The binder covered an extended surface of an SCP-like extracellular protein from Pseudonocardiaceae, running along the exposed edge of a β-strand and continuing between histidine side chains to a loop near the C-terminus. All structures were modelled, and the effect of each mutation on binding was assessed by computation rather than by measurement.

Target sequence: MKTGYSDRTDQEFLTSMVDSINQHRAKHGVPPVVLDQQLVDYAKSRAEHVADKGALVHDGTGGYGENLYSSSSSEPVQGPATAASDAWYAEIKYYNYETFASNDPKKAIGHFTQLVWKDSTKIGAGRVCGSADNTWHDTYIAVNFSSAGNMSGAYKDNVLPPAQ

Starting binder sequence: QEENLEDLDYLIVKTSVRNGDQTGEETEEERRRGHSATLIVRRKGEEVVEVFEFDPSDEYVRLNDGSIIRLKDKRPLQ

Predicted structure:
């Protein structure tokens, strides 16, 4: 772990992340995910790694689905779980349920589709926070999903429209 | 007219996602499609919030008052 950064994956963060993801999943009528300790350990190592890199890279070898988030704030705050989960879910406005793709090719939709992926049943989450200069305060969050979502050909069965 | 940009609160948010059937090294195109970046700006002591979406590869973002934030350094250009 690089100087000035540390693991901030506590029980409140884990509970908040599961609750937030499951609140979104419930809107789509898909089963809730559960925390898996192996995935938590993996996601903590992923958050540490991307924090050390200072970049959101998908270079893990676990074969899990992965949503990454980072923030840099001029205020000395630690980003909450909902900042990540809500940012990921907001991509719903670009998702086309007929084409299984974004309505705008410059807008990502894969964080949303992974969040609500029906066949993903287990998650782990990790958070690293720190500052190199006491001016910018960074948060890195990783969430890993099993089974992995966003599989070609499986969007129709796994990304259901919300109720209503 | 006030031009002190160091009185601003900044929040830079970036996201990235891995597709489940990706088996090799992430291509540049896959990386670009799976990333997003947002700058949120609030003047200290005020409730006005300005939100800017930007390409993660961009070097700077222009604010509504004409000032420029260099994203690499997370600071206004002088």
């Amino acid at each position: 772990m690089k100087t000035g950064y540390s693991d901030r994956t506590d029980q409140e963060f884990l509970t908040s992340m599961v609750d937030s993801i499951n609140q979104h999943r419930a809107k789509h009528g898909v089963p809730p995910v559960v925390l898996d300790q192996q995935l938590v350990d993996y996601a903590k190592s992923r958050a540490e790694h991307v924090a050390d890199k200072g970049a959101l890279v998908h270079d893990g070898t676990g074969g899990y689905g992965e949503n990454l988030y980072s923030s840099s704030s001029s205020e000395p705050v630690q980003g909450p779980a909902t900042a990540a989960s809500d940012a990921w879910y907001a991509e719903i406005k670009y998702y086309n349920y007929e084409t299984f793709a974004s309505n705008d090719p410059k807008k990502a939709i894969g964080h949303f589709t992974q969040l609500v992926w029906k066949d993903s049943t287990k998650i782990g989450a990790g958070r690293v926070c720190g500052s190199a200069d006491n001016t910018w305060h960074d948060t890195y969050i990783a969430v890993n999903f099993s089974s992995a979502g966003n599989m070609s050909g499986a969007y129709k069965d796994n990304v259901l429209p919300p109720a209503q | 007219q006030e031009e002190n940009l160091e009185d601003l609160d900044y929040l830079i948010v970036k996201t990235s996602v891995r597709n489940g059937d990706q088996t090799g090294e992430e291509t540049e195109e896959e990386r670009r499609r799976g990333h997003s970046a947002t700058l949120i700006v609030r003047r200290k002591g005020e409730e006005v919030v300005e939100v800017f979406e930007f390409d993660p590869s961009d070097e700077y973002v222009r604010l509504n008052d004409g000032s420029i934030i260099r994203l690499k350094d997370k600071r206004p250009l002088q």

In the starting model, the binder's first strand paired with the target's edge strand through backbone hydrogen bonds to target Ser74, Ser72, Ser70, Leu68 and Glu66. Binder residues 15 to 18 lay against target His58 and His111, and the following loop met target residues 149 to 152. Each candidate was made from the best design so far, the incumbent, and compared with it.

The first candidate, E53D, ranked level with the starting design and was not retained. Glu53, on the binder's third strand, formed a salt bridge with target Lys107, and aspartate preserved it. The long, flexible lysine could presumably reach an acid of either length.

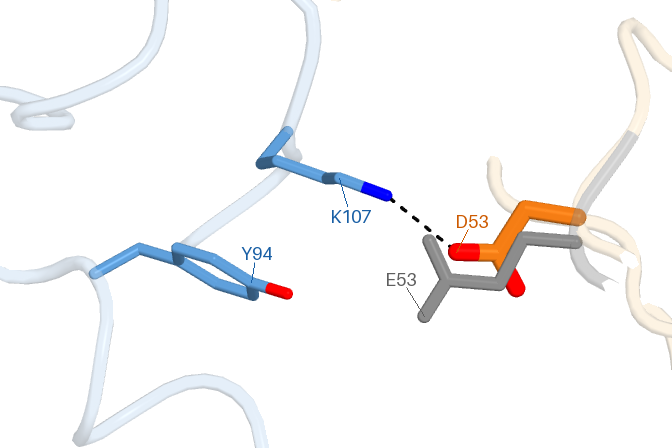
E53D beside target Tyr94 and Lys107, with the old side chain in gray, the new one in orange and target residues in blue. The close-ups each come from a single predicted structure, whose polar contacts are dashed; the discussion ignores those that don't recur across predictions.

R33F was predicted to be tolerated, without benefit, so the starting design remained the incumbent. Arg33, in the binder's helix, only grazed target Ala108. Phenylalanine lay against target Ile109, Gly110, Asn150 and Tyr155 and added backbone hydrogen bonds, while binder Asn19 lost its contact with Asn150. The broader contact did not translate into a higher rank.

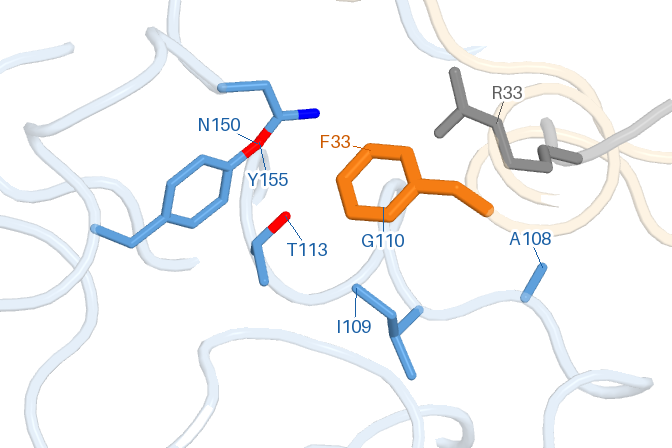
R33F among target Ile109, Gly110, Asn150 and Tyr155.

Y10L outperformed the starting design in silico and became the incumbent. Near the beginning of the binder's first strand, leucine kept the backbone hydrogen bonds to target Ser74 and the contact with target Trp136, giving up only tyrosine's packing against Ser74. A compact aliphatic side chain may have suited the tryptophan better, although no new contact accounted for the gain.

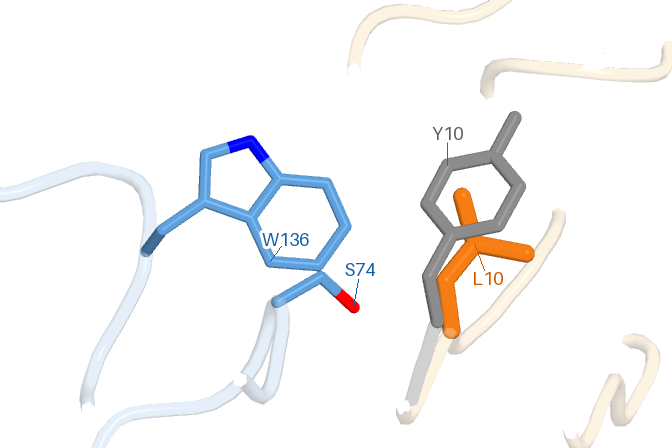
Y10L next to target Ser74 and Trp136.

K14Q was predicted to boost binding and was carried forward. Both residues made the same backbone hydrogen bond from the middle of the first strand to target Ser70, so the contacts left the result unexplained. One possibility was that a neutral amide cost less than a charged amine to shield from water.

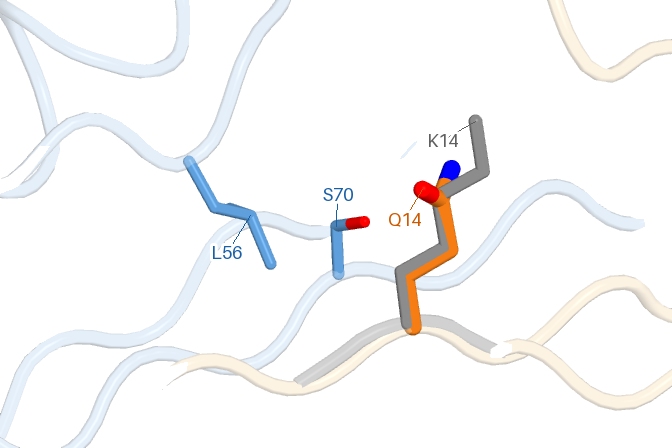
K14Q near target Leu56 and Ser70.

With L11I, the modelled interaction was essentially unchanged, and Leu11 stayed. Either side chain rested on target Ser73 from the binder's first strand, suggesting that this contact was insensitive to where the hydrocarbon branched.

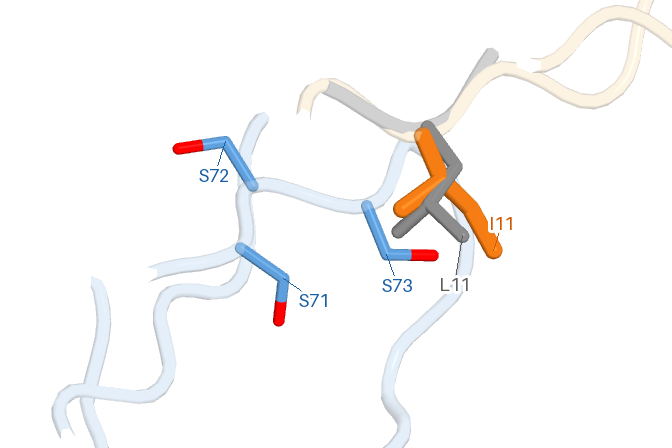
L11I alongside target Ser71, Ser72 and Ser73.

R33W ranked about equal to the incumbent and was set aside. Where the helix arginine had brushed target Pro105 and Ala108, tryptophan settled against target Gly110. As with phenylalanine, binder Asn19 lost its contact with target Asn150, so an aromatic ring here may simply have traded one interaction for another.

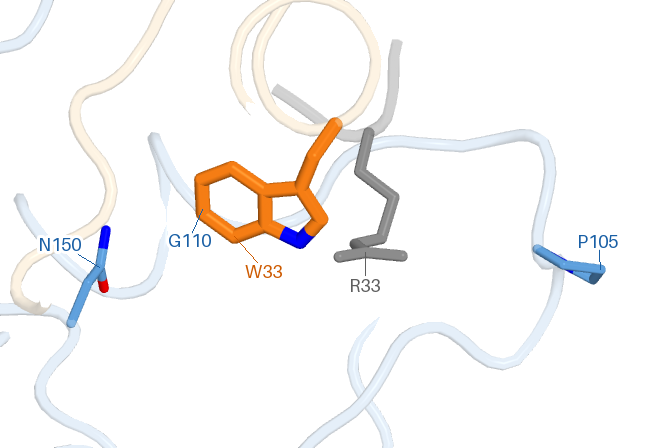
R33W with target Pro105, Gly110 and Asn150.

R18M+K74L made the modelled interaction much stronger, and both mutations entered the incumbent. At the end of the first strand, Met18 kept arginine's contact with target His58, added packing against target Thr61 and Glu66, and exchanged the backbone bond to Glu66 for one to target Asn150. In the binder's C-terminal loop, Lys74 had by then no stable partner, whereas leucine lay against target Trp136, a natural match for a nonpolar side chain. Nearby, binder Pro76 gained contact with target Ser72, and binder Arg75 moved its salt bridge from target Asp138 to Asp133. This candidate alone could not apportion the gain.

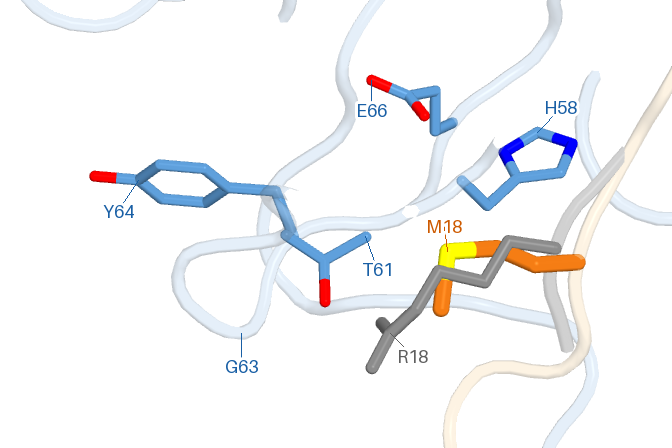
R18M beside target His58, Thr61, Tyr64 and Glu66.

G34N was neutral in silico and was not kept. Both glycine and asparagine at this helix position made only glancing contact with target Ala108 and His111. Elsewhere, binder Asn19 gained a hydrogen bond to target Asn150 as Met18 lost its own, and binder Glu26 left target His58. These shifts may have cancelled out.

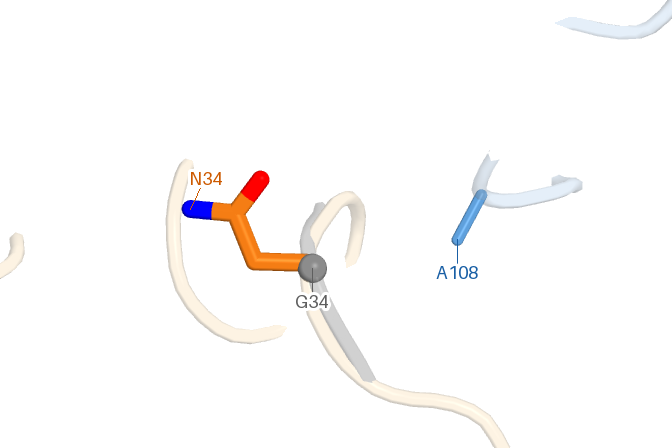
G34N near target Ala108.

L10V+V17R+E53Q ranked far lower than the incumbent and was discarded. In the first strand, Val10 and Arg17 retained their predecessors' contacts, but Gln53 could not sustain the salt bridge to target Lys107. Binder Thr15 and Ser16 also lost their packing against target His111 and His58, respectively. A long, charged arginine may have unsettled the strand between the histidines, though its effect could not be separated from those of the other mutations.

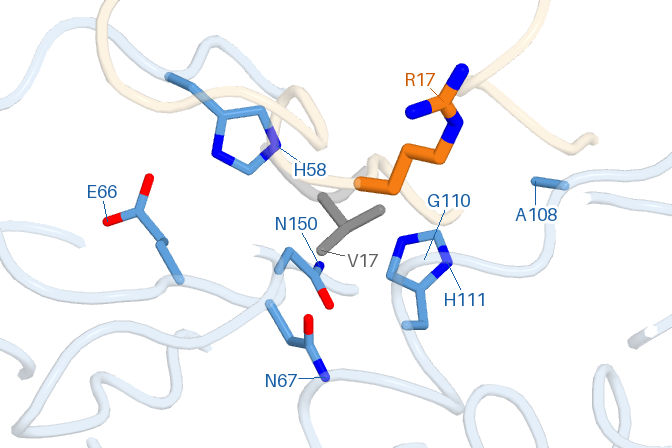
V17R among target His58, Glu66, Gly110 and His111.

The reversion M18R left predicted binding about the same, and the incumbent kept methionine. Arginine still touched target His58 and recovered the backbone bond to target Glu66, while giving up the packing against Thr61 and Glu66. Because this candidate retained Leu74, it pointed to K74L, and by inference the contact with target Trp136, as the main source of the earlier large gain.

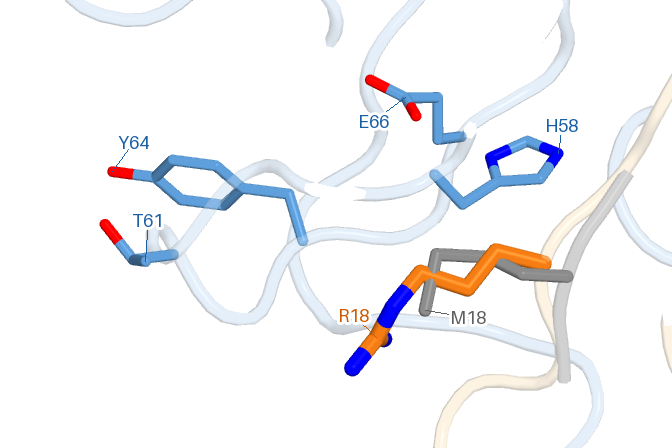
M18R beside target His58, Thr61, Tyr64 and Glu66.

S16M was predicted to be severely damaging and was rejected. Ser16, in the binder's first strand, sat against target Leu56 and His58 and hydrogen-bonded to His58 through its hydroxyl. Methionine preserved the packing and the backbone bonds but lost that side-chain bond. The missing polar interaction, the added bulk in a confined site, or both probably accounted for the penalty.

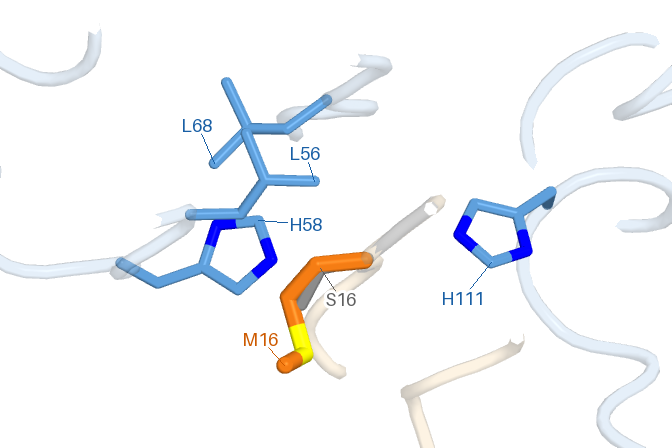
S16M among target Leu56, His58, Leu68 and His111.

L8F+L10F underperformed in silico, and both leucines of the first strand were retained. Position 8 stayed at the margin of target Ser74, and Phe10 kept leucine's contacts with target Ser74 and Trp136. The binder's C-terminal loop changed partners, however: Pro76 left target Ser72, and Arg75 switched from target Asp133 to Asp138. The outcome agreed with the earlier preference for leucine over an aromatic ring at position 10, although Phe8 could also have contributed.

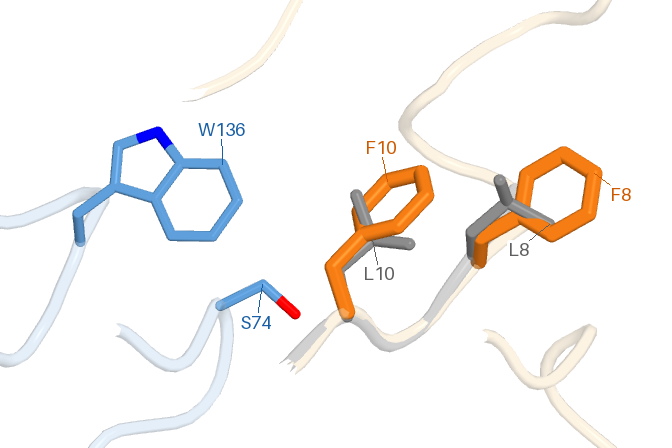
L8F+L10F near target Ser74 and Trp136.

G34N+R62E produced no appreciable change in rank and was not adopted. Asn34 only skimmed target His111, and the hydrogen bond to target Asn150 again passed from binder Met18 to Asn19. Position 62, on the binder's fourth strand, had no persistent target contact with either charge, which probably explained why the reversal was tolerated.

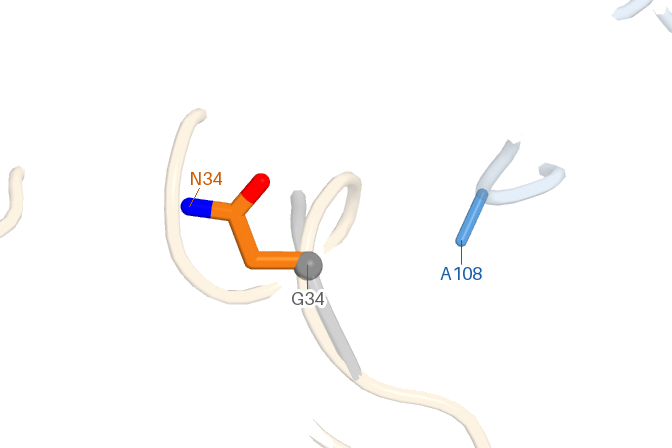
G34N next to target Ala108.

For M18V+N19D, the modelled interaction became much weaker, and the incumbent stood. Binder residue 18 left target His58, Thr61 and Glu66 for Gly110 and His111, the surface that binder Val17 occupied in the incumbent. The adjoining loop residue, 19, moved from the fringe of target Asn150 to His58. This pattern suggested that the end of the strand had slipped out of position, but neither mutation was tested alone.

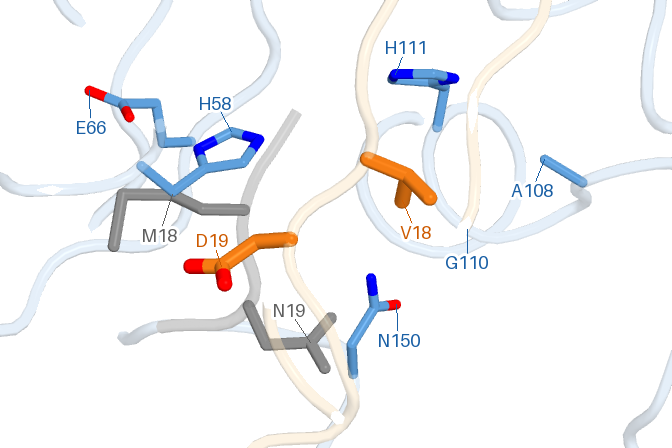
M18V+N19D with target His58, Glu66, Gly110 and His111, the old binder overlaid on the new pose.

M18L+G34N+H35T ranked higher, and all three mutations were carried forward. Leu18 combined packing against target His58 and Glu66 with the backbone bond to Glu66 that methionine had lacked. Asn34 in the helix and Thr35 on the second strand remained peripheral, close to target Ala108. Binder Asn19 gained a hydrogen bond to target Asn150, and binder Glu53 a salt bridge to target Lys93, while binder Glu26 left His58. G34N had been neutral alone, and Leu18 offered a plausible explanation, but a role for Thr35 or the combination remained open.

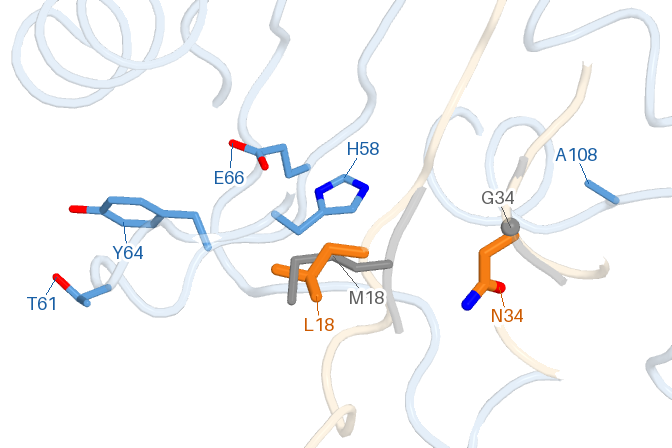
M18L+G34N with target His58, Thr61, Glu66 and Ala108.

I12Q+V17N+P76Y was predicted to diminish binding sharply and was dropped. The binder could not be placed reliably, so no new contacts could be described. In the incumbent, binder Ile12 and Pro76 both touched target Trp136, and Val17 rested on target Gly110 and His111. Polar amides in the strand and a bulky ring in the loop may have disrupted this packing, in unknown proportions.

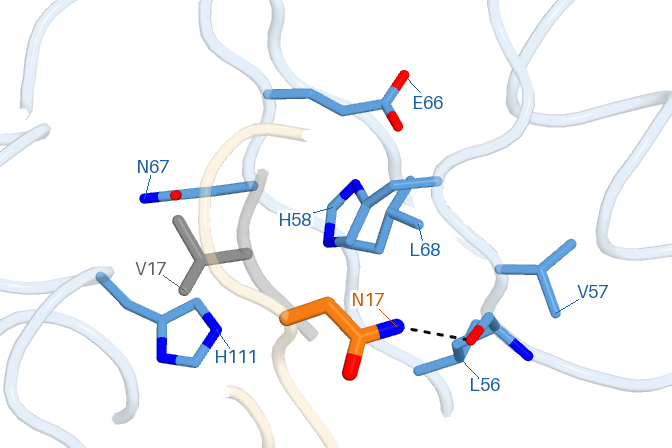
V17N with target His58, Glu66, Asn67 and His111.

L10E+D21N+R32S underperformed by a wide margin in silico and was not retained. It too yielded no trustworthy model of the complex. The mutations put a charge where binder Leu10 had met target Trp136, neutralized the loop aspartate that hydrogen-bonded to target Ser152, and shortened a helix residue that scarcely reached target Lys106. The first two seemed the likelier causes, but none was isolated.

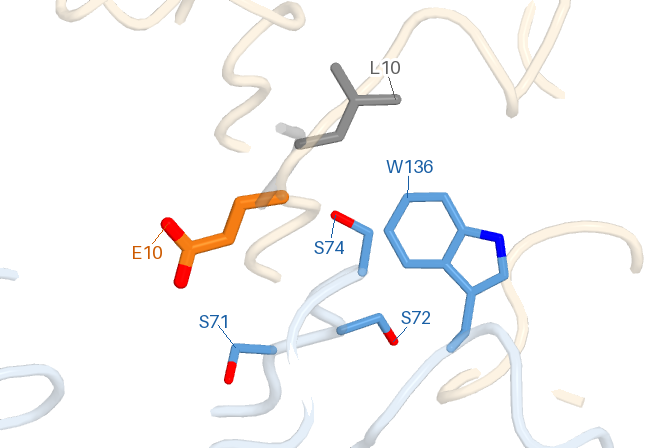
L10E near target Ser72, Ser74 and Trp136.

The best design overall was the incumbent established by M18L+G34N+H35T. Relative to the starting design it carried Y10L+K14Q+R18L+G34N+H35T+K74L and ranked far higher, and its interface was predicted with confidence.

Final binder sequence: QEENLEDLDLLIVQTSVLNGDQTGEETEEERRRNTSATLIVRRKGEEVVEVFEFDPSDEYVRLNDGSIIRLKDLRPLQ

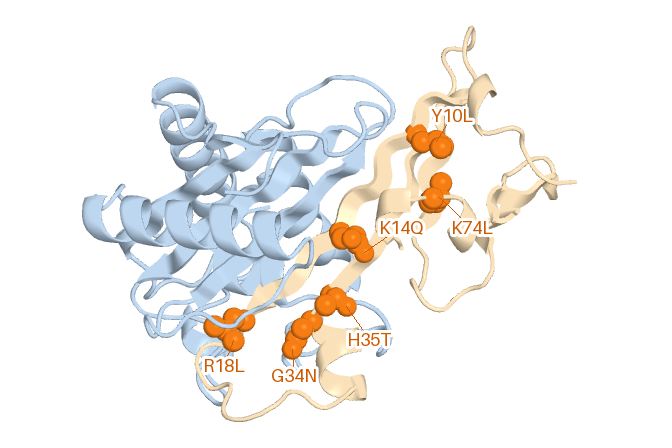
The final complex, with the target in pale blue, the binder in pale orange and side chains that differ from the start as orange spheres.

Taken together, the predictions favored a binder strand paired with the target's edge from Glu66 to Ser74, with compact nonpolar side chains gathered around target Trp136. Leucine at binder positions 10 and 74 had the clearest support, and Ile12 and Pro76 completed that cluster. Glutamine was preferred to lysine at position 14. At target His58 and His111, the favored arrangement was a small, hydrogen-bonding Ser16 flanked by Thr15 and Val17. Position 18 accepted arginine or methionine and held leucine in the best design. That design also kept polar contacts from binder Asn19 and Asp21 to target Asn150 and Ser152, and an acid at position 53 facing target Lys93 and Lys107.

The predictions most directly disfavored replacing Ser16 with the bulkier methionine, and they ranked tyrosine below leucine at position 10. On the evidence of combined mutations only, they also argued against polar or charged residues at positions 10, 12 and 17, valine at 18 with aspartate at 19, tyrosine at 76, and loss of the acids at 21 and 53. Aromatic residues at helix position 33 added contact without any predicted gain in binding.